# An antibody Fv against an archaeal UPF0235 protein

An arginine on a target loop sat at the centre of this site, within reach of aromatic rings from both antibody chains and of both acidic and basic side chains. The target was UPF0235 protein E3J82_03340 from a Thorarchaeota archaeon, or possibly one domain of it. All structures and changes in binding described here were computed, and none was measured at the bench.

Target sequence: MCPTYMSKMVVEDTADGVLLRVVVKPKSRTRTFIAEIGVESVNLNLRAPAREGKANAELLKRVAKLLKLSTADVVLVSGSKSRDKTLLIRGVMADRVLGALQAVKNNK

Starting Fv: VH: EVKLVESGGGLVKPGGSLKLSCAASGFTFSDSRMSWIRQTPEKRLEWVATIYGGDGNIYYPDSVKGRFTISKDNARNTLYLQMSSLRSGDTALYYCTRHVGGPEYGLVWGQGTTVTVSS VL: DVLMTQTPLSLPVSLGDQASISCRSSQSLQYYNNVTFLEWYLQKPGQSPKLLIYKVSNRASGVPDRFSGSGSGTDFTLKISRVEAEDLGVYYCFQDSVKSSTFGSGTKLEIK

Structure prediction before any mutation:
Amino acid sequence: MCPTYMSKMVVEDTADGVLLRVVVKPKSRTRTFIAEIGVESVNLNLRAPAREGKANAELLKRVAKLLKLSTADVVLVSGSKSRDKTLLIRGVMADRVLGALQAVKNNK
Amino acid sequence: EVKLVESGGGLVKPGGSLKLSCAASGFTFSDSRMSWIRQTPEKRLEWVATIYGGDGNIYYPDSVKGRFTISKDNARNTLYLQMSSLRSGDTALYYCTRHVGGPEYGLVWGQGTTVTVSS
Amino acid sequence: DVLMTQTPLSLPVSLGDQASISCRSSQSLQYYNNVTFLEWYLQKPGQSPKLLIYKVSNRASGVPDRFSGSGSGTDFTLKISRVEAEDLGVYYCFQDSVKSSTFGSGTKLEIK
Repeated sequence: MCPTYMSKMVVEDTADGVLLRVVVKPKSRTRTFIAEIGVESVNLNLRAPAREGKANAELLKRVAKLLKLSTADVVLVSGSKSRDKTLLIRGVMADRVLGALQAVKNNK
Repeated sequence: EVKLVESGGGLVKPGGSLKLSCAASGFTFSDSRMSWIRQTPEKRLEWVATIYGGDGNIYYPDSVKGRFTISKDNARNTLYLQMSSLRSGDTALYYCTRHVGGPEYGLVWGQGTTVTVSS
Repeated sequence: DVLMTQTPLSLPVSLGDQASISCRSSQSLQYYNNVTFLEWYLQKPGQSPKLLIYKVSNRASGVPDRFSGSGSGTDFTLKISRVEAEDLGVYYCFQDSVKSSTFGSGTKLEIK
């Protein structure tokens, strides 16, 4: 499987920014944030419950921190009530997003 | 407490140069998207420069492109605007701003520093 | 660049009146899956602008519920159901795209 093909399934450059596809597990007891970088999405563990947008807020904050970006530039654009979510990342390109995710995963 | 304190404004002749500073505290400066926004004497608000976090992209409107340069000094938590080839139309109150995401999405503004370009 | 056209430029009111301010963009502000980065700010005399509404219709913390925002695509509205003295000042709409940020020309809300 080509690394370039995998990166375009998980992350995608668009005119409005980078789309990042994630699957979240709320109320996770593990300390590992990135559980898996899969073919079509990144599996993420969150501590917060799925209620009242708390898991969504944690997700956006932790992804922004990981990418060293403002939370203003990490936006939930799909899946507010679903474990399957799409984020819009502004001000950077897909290769940087994927590289940052891989670096954190490898250093855990 | 988030603080943004601008300085470096003053009176300058057309064609001159000036460097504005914004001392920032109370947030993770290196990660932040920051902008300079100016308010003209006619009370119009005009965006003049943005720098994204993490050594991210820098953008300018055509009206200042090539004349203004935004930069960050992460070690000093300071945002800069280097202005050159100043024109009378650049006369304004210059605000340093930080872009904040949820739960309170939007701009956080400093108090501004005044630049007057006059013969 | 995205142009933001604000009307009216001046809005004289009596206290207790309903007020409505329009903002139109030169292109759609609808990003992926209907996300729209449209904000409203109020600037009172001698102060920096303060956020009222973000993402079209969400009130910022501490903003009274007499303020409401609506709209989509290119057409947006700020409404004040009962104008109070502390609401006087200049209102600005603001769009925030990746490559640029643009303000409307402002609407001065003032006592007639």

Numbering runs sequentially along each chain, without an antibody scheme. Each variant was made from the best design so far, called the template, and compared with it.

## The rings and charges around target Asp73 and Arg90

Heavy Arg33→Val ranked far lower than the template. In CDR-H1, the arginine had formed a salt bridge with target Asp73 while lying near the like charge of target Arg90. With valine, the complex could not be modelled reliably, suggesting that the bridge was worth more than relief from the repulsion.

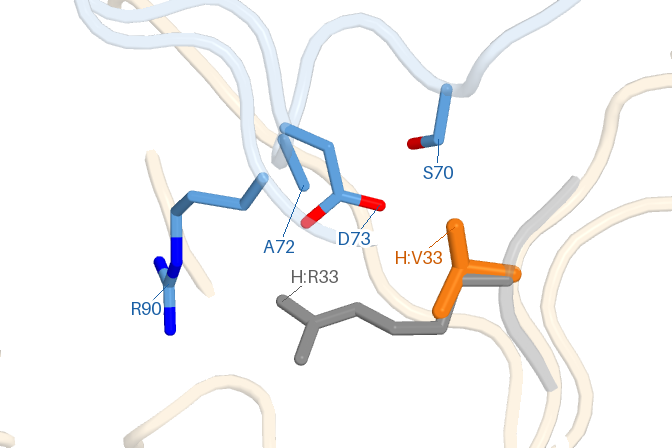
Heavy Arg33→Val laid onto the template's pose, with the old side chain gray, the new one orange and target residues, including Asp73 and Arg90, blue. Dashes in these pictures mark polar contacts in a single prediction; the text goes by what most predictions agree on, which may be fewer bonds.

Heavy Tyr52→Asp with light Phe37→Gln scored far below the template. The CDR-H2 tyrosine had rested against target Asp73, Arg90 and Gly91, and the CDR-L1 phenylalanine against target Val75 and Arg90. No dependable binding mode remained. Two polar side chains probably could not replace the flat surfaces around the arginine, though their separate effects were unknown.

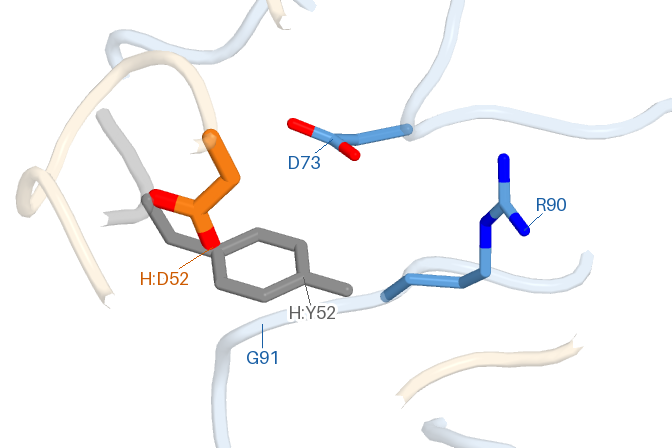
Heavy Tyr52→Asp beside target Asp73, Arg90 and Gly91.

Heavy Arg33→Leu was predicted to destabilize the complex greatly, leaving the Fv's placement uncertain. Leucine reaches farther than valine but likewise offers target Asp73 no charge, so extra hydrocarbon appeared to be no substitute for the salt bridge.

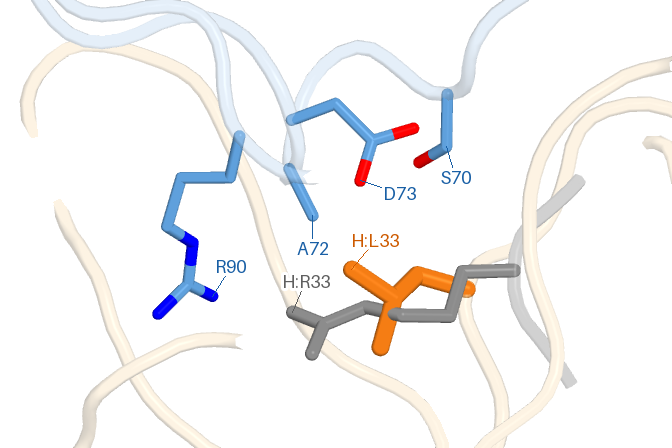
Heavy Arg33→Leu near target Asp73 and Arg90.

Light Tyr31→Asp and light Tyr32→Glu together ranked far lower. The first of these CDR-L1 tyrosines had leaned on target Asp16, and the second had covered target Leu19 and Val77. The variant docked without confidence, plausibly because one carboxylate would face another acid and the other a hydrophobic patch.

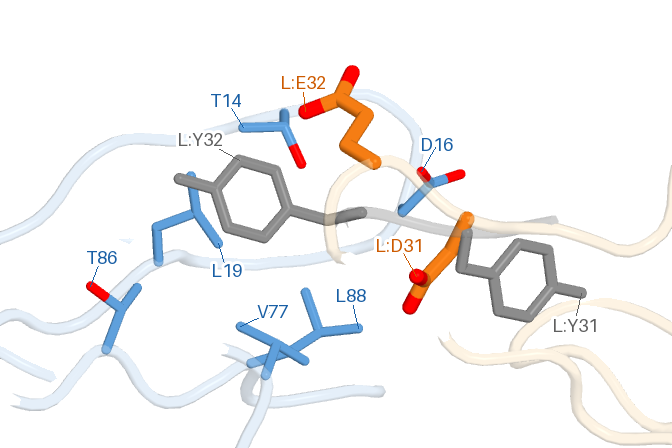
Light Tyr31→Asp and Tyr32→Glu laid onto the template's pose, near target Asp16, Leu19 and Val77.

The variant combining heavy Arg33→Phe and heavy His99→Ser scored far below the template and had no reliable pose. It removed the charge that had paired with target Asp73 and altered a CDR-H3 residue whose backbone had hydrogen-bonded to target Ser70. The missing bridge could have been enough, so little could be concluded about serine.

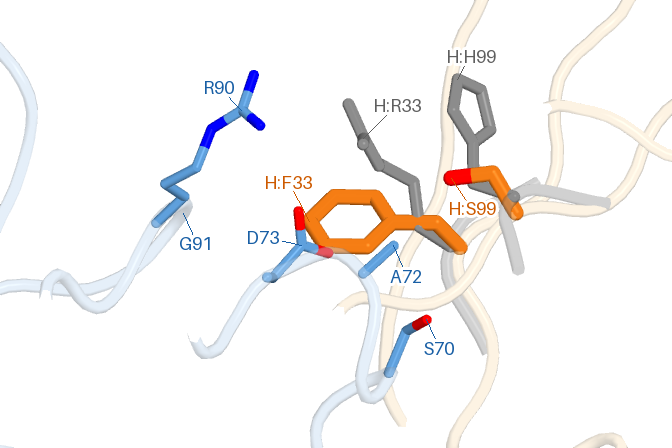
Heavy Arg33→Phe and His99→Ser overlaid on the template's pose, with target Ser70, Asp73 and Arg90.

## The CDR-H2 turn and the light-chain flank

Heavy Gly53→Gln with light Val35→Leu was predicted to destabilize the complex severely. The CDR-H2 glycine had only grazed target Lys68, Leu69 and Arg96, while the CDR-L1 valine had sat against target Val77. Both substitutions added bulk and may have crowded the interface, but no trustworthy structure emerged to show it.

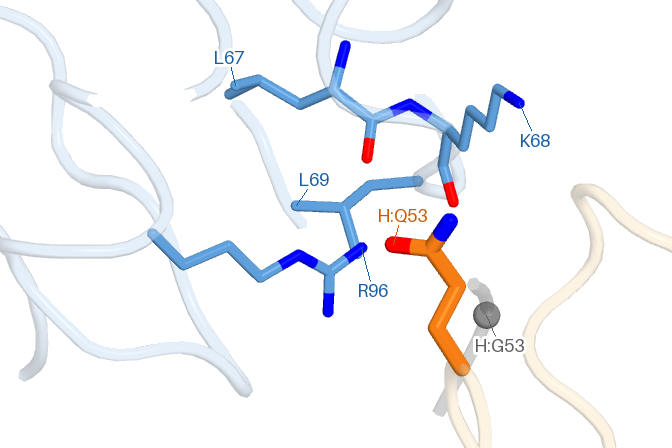
Heavy Gly53→Gln laid onto the template's pose, near target Lys68, Leu69 and Arg96.

Pairing heavy Gly53→Lys with light Tyr32→Gly ranked far lower, and the binding mode was unresolved. Lysine would bring positive charge near target Lys68 and Arg96, while glycine would uncover target Leu19 and Val77. Either could have contributed.

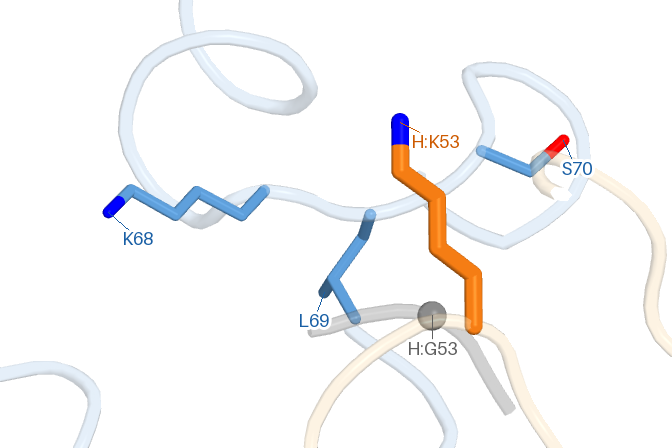
Heavy Gly53→Lys beside target Lys68, Leu69 and Ser70.

Heavy Gly53→Glu alone scored below the template. Where glycine had made only glancing contact, glutamate pressed against target Leu69 and Ser70 and hydrogen-bonded to the latter's backbone. Heavy Asp55 also gained a salt bridge with target Arg96. However, the new carboxylate lay near target Asp73, and the main-chain hydrogen bond between heavy Gly54 and target Lys68 disappeared. Repulsion and a disturbed turn apparently outweighed the added contacts.

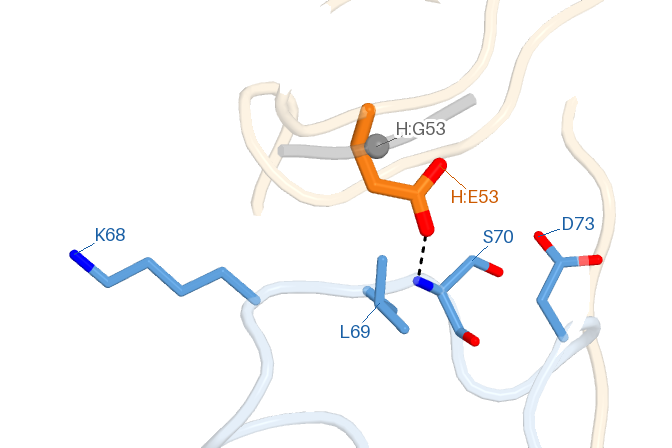
Heavy Gly53→Glu with target Lys68, Leu69, Ser70 and Asp73.

Heavy Arg33→Gly with light Ser97→Asp ranked far lower, with no credible docking. The CDR-L3 serine had only brushed target Arg90. An acid there might attract that arginine, but any such benefit failed to rescue a variant lacking the bridge to target Asp73.

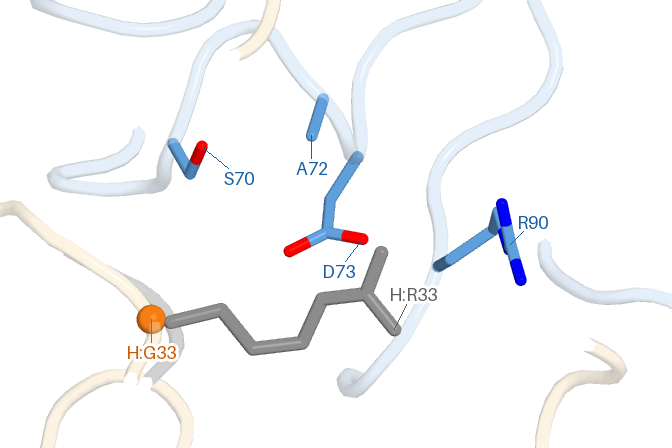
Heavy Arg33→Gly overlaid on the template's pose, near target Asp73 and Arg90.

For light Tyr31→Phe with light Val35→Pro, the prediction was a strongly destabilized complex of uncertain geometry. The original residues had contacted target Asp16 and Val77, respectively. Phenylalanine removes only a hydroxyl, whereas proline restricts the backbone and could have reshaped CDR-L1, but neither was tested alone.

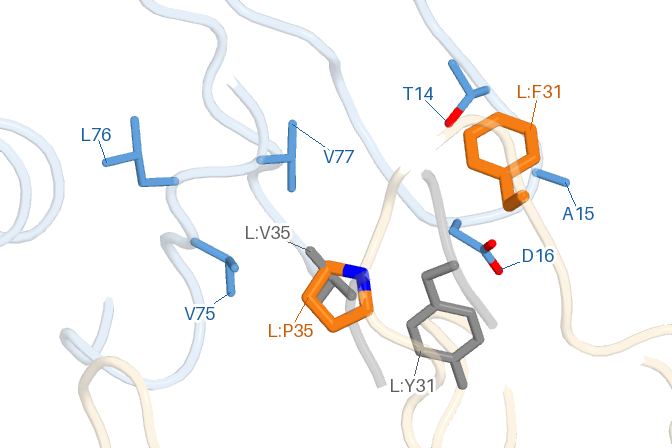
Light Tyr31→Phe and Val35→Pro near target Asp16, Val75 and Val77.

## CDR-H3 and the surface around target Ala72

Heavy Gly101→Phe scored far below the template. This CDR-H3 glycine had just reached target Thr71 and Ala72, and with phenylalanine the Fv could not be placed confidently. The ring may have lacked room, or the loop may have needed a conformation that glycine adopts easily.

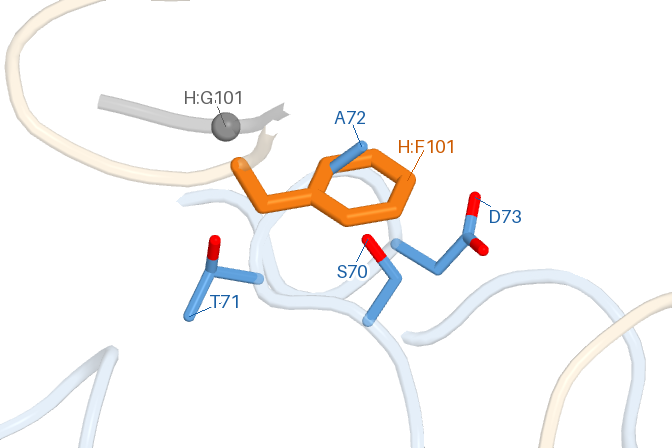
Heavy Gly101→Phe laid onto the template's pose, beside target Thr71 and Ala72.

Heavy Arg33→Asn ranked far lower and gave no dependable model. Asparagine can form hydrogen bonds, but it is short and neutral. Taken with valine and leucine, it suggested that target Asp73 called for reach and positive charge, beyond mere polarity.

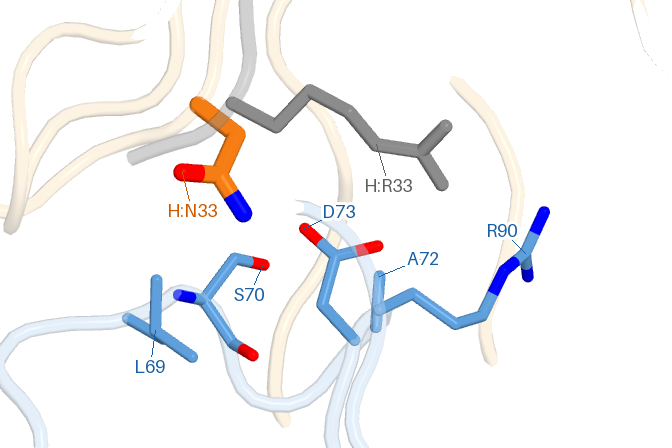
Heavy Arg33→Asn overlaid on the template's pose, with target Asp73 and Arg90.

Light Phe37→Trp scored about level with the template and was not kept. Tryptophan lay against target Val75 and Arg90, as phenylalanine had, and heavy Asp31 picked up contact with target Leu69. The position seemed to accept a larger aromatic ring without profiting from it.

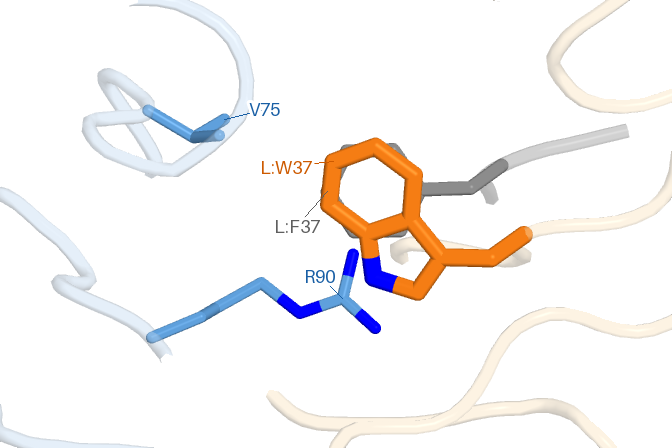
Light Phe37→Trp beside target Val75 and Arg90.

Heavy Gly102→Asp was predicted to stabilize the complex, and this variant became the template. Glycine had skimmed target Thr71, whereas aspartate reached target Leu60, and heavy Asp31 again met target Leu69. That second contact had also appeared in the previous variant without benefit. An acid against leucine is no obvious chemical match, so the contacts did not fully explain the gain. Reduced flexibility in CDR-H3 was one possibility.

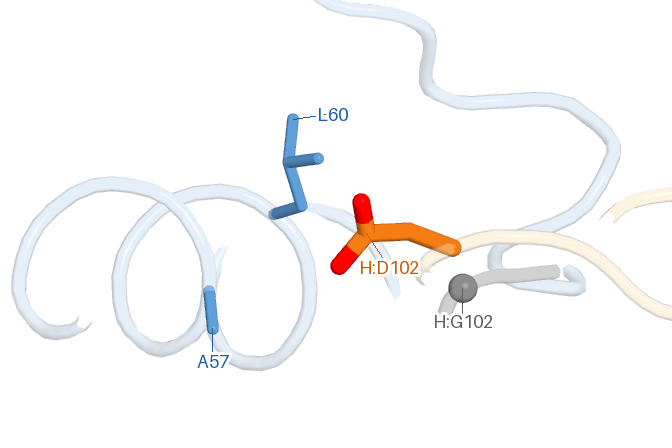
Heavy Gly102→Asp near target Ala57 and Leu60.

Heavy Gly56→Ser with heavy Gly101→Arg ranked far lower than the new template. The first glycine, in CDR-H2, had lightly touched target Gly91 and Arg96, and the second target Thr71 and Ala72. No convincing pose survived. The result fitted a need for glycine at heavy position 101, although the serine could also have contributed.

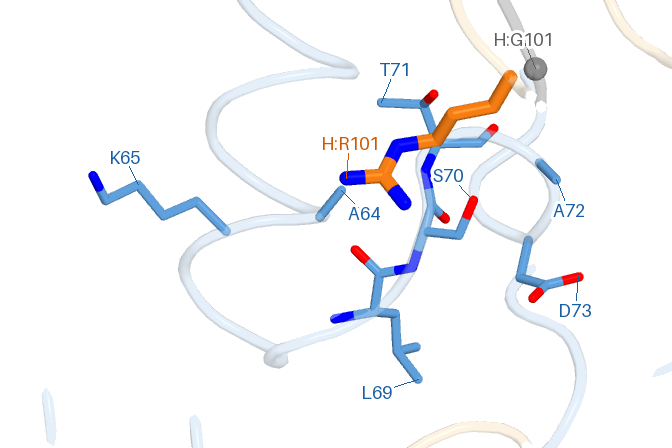
Heavy Gly101→Arg laid onto the template's pose, near target Ser70, Thr71, Ala72 and Asp73.

Heavy His99→Arg with light Ser97→Gly scored above the template, and both were carried forward alongside heavy Asp102. Heavy position 99 exchanged its backbone hydrogen bond to target Ser70 for packing against target Ala72, while light position 97 still only brushed target Arg90. Elsewhere, heavy Asp31 drew away from target Leu69, heavy Arg33 lost packing on target Asp73 but kept its salt bridge, and the heavy Asn57 side chain lost a hydrogen bond to the backbone of target Gly91. These exchanges did not readily explain the gain. Arginine's long side chain may have fitted better, or glycine may have relaxed CDR-L3, but neither substitution was isolated.

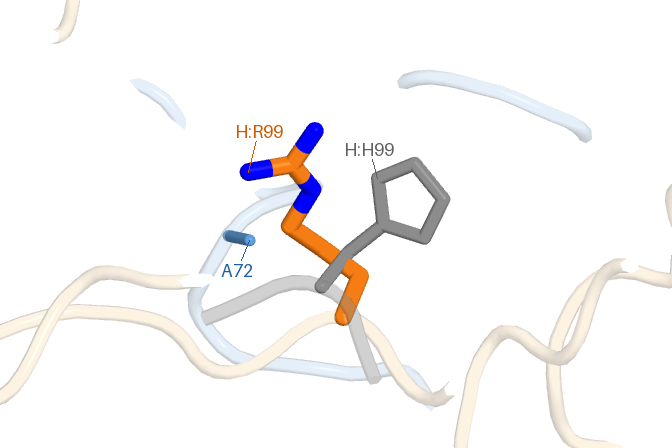
Heavy His99→Arg beside target Ala72.

## Backbone contacts at target Lys68 and Arg90

Heavy Gly54→Tyr was predicted to destabilize the complex greatly. This CDR-H2 glycine had used its backbone to hydrogen-bond with target Lys68 and Arg96. Tyrosine kept the bond to the lysine and lay against it, but lost the bond to the arginine, as did heavy Gly53. Heavy Asp31 also lost its packing on target Lys68, and heavy Tyr105 on target Ala72. New contacts from heavy Asn57 to target Gly91 and from light Val98 to target Asp16 did not compensate. Accommodating the ring seemed to shift the wider interface.

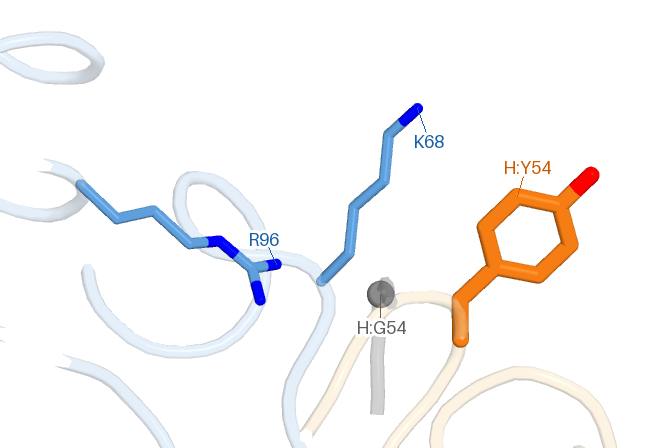
Heavy Gly54→Tyr with target Lys68 and Arg96.

Light Phe37→Trp with light Asp96→Trp ranked far lower, and no reliable complex was obtained. The phenylalanine had contacted target Val75, Leu88 and Arg90, and the CDR-L3 aspartate had held that arginine through a salt bridge and a backbone hydrogen bond. Since light Trp37 alone had been neutral on an earlier template, replacing the aspartate was the likelier cause, though two tryptophans might also have crowded each other.

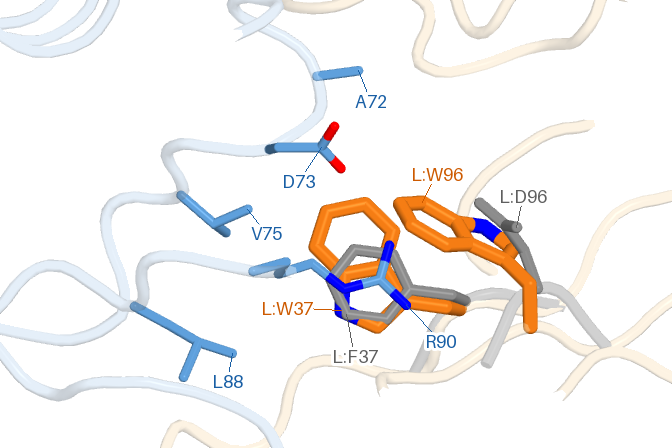
Light Phe37→Trp and Asp96→Trp overlaid on the template's pose, near target Val75, Leu88 and Arg90.

## The whole interface

The best design carried heavy Gly102→Asp, heavy His99→Arg and light Ser97→Gly. It ranked far higher than the starting Fv, and its interface was predicted with confidence.

Final Fv: VH: EVKLVESGGGLVKPGGSLKLSCAASGFTFSDSRMSWIRQTPEKRLEWVATIYGGDGNIYYPDSVKGRFTISKDNARNTLYLQMSSLRSGDTALYYCTRRVGDPEYGLVWGQGTTVTVSS VL: DVLMTQTPLSLPVSLGDQASISCRSSQSLQYYNNVTFLEWYLQKPGQSPKLLIYKVSNRASGVPDRFSGSGSGTDFTLKISRVEAEDLGVYYCFQDGVKSSTFGSGTKLEIK

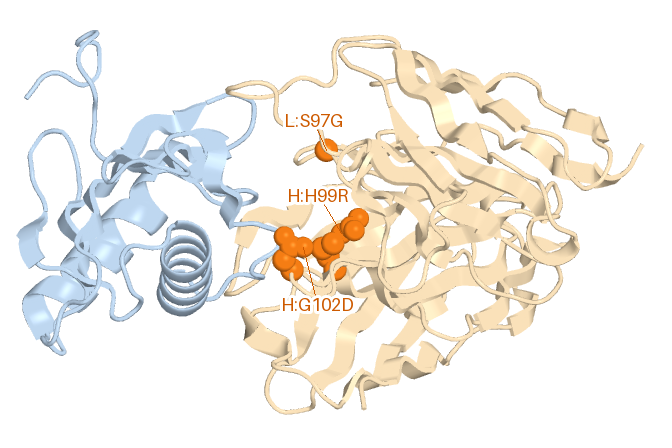
The final complex, with the target pale blue, the Fv pale orange and the side chains that differ from the start as orange spheres.

The predictions favored complementary charges at the centre, with heavy Arg33 facing target Asp73 and light Asp96 facing target Arg90. Aromatic rings at heavy position 52 and light position 37 flanked that arginine, and either phenylalanine or tryptophan served at the latter. Light Tyr32 and Val35 covered the hydrophobic patch at target Leu19 and Val77, and light Tyr31 met target Asp16. Apart from heavy Arg33, support for keeping these residues came mainly from paired substitutions.

The predictions also favored glycine at heavy positions 53, 54 and 101, where a close backbone approach seemed to matter more than extra contacts. Gains came from aspartate at heavy position 102 and from the combination of heavy Arg99 with light Gly97. The changes to avoid were removing either central charge, making the aromatic contacts acidic, and adding bulk at those three glycines.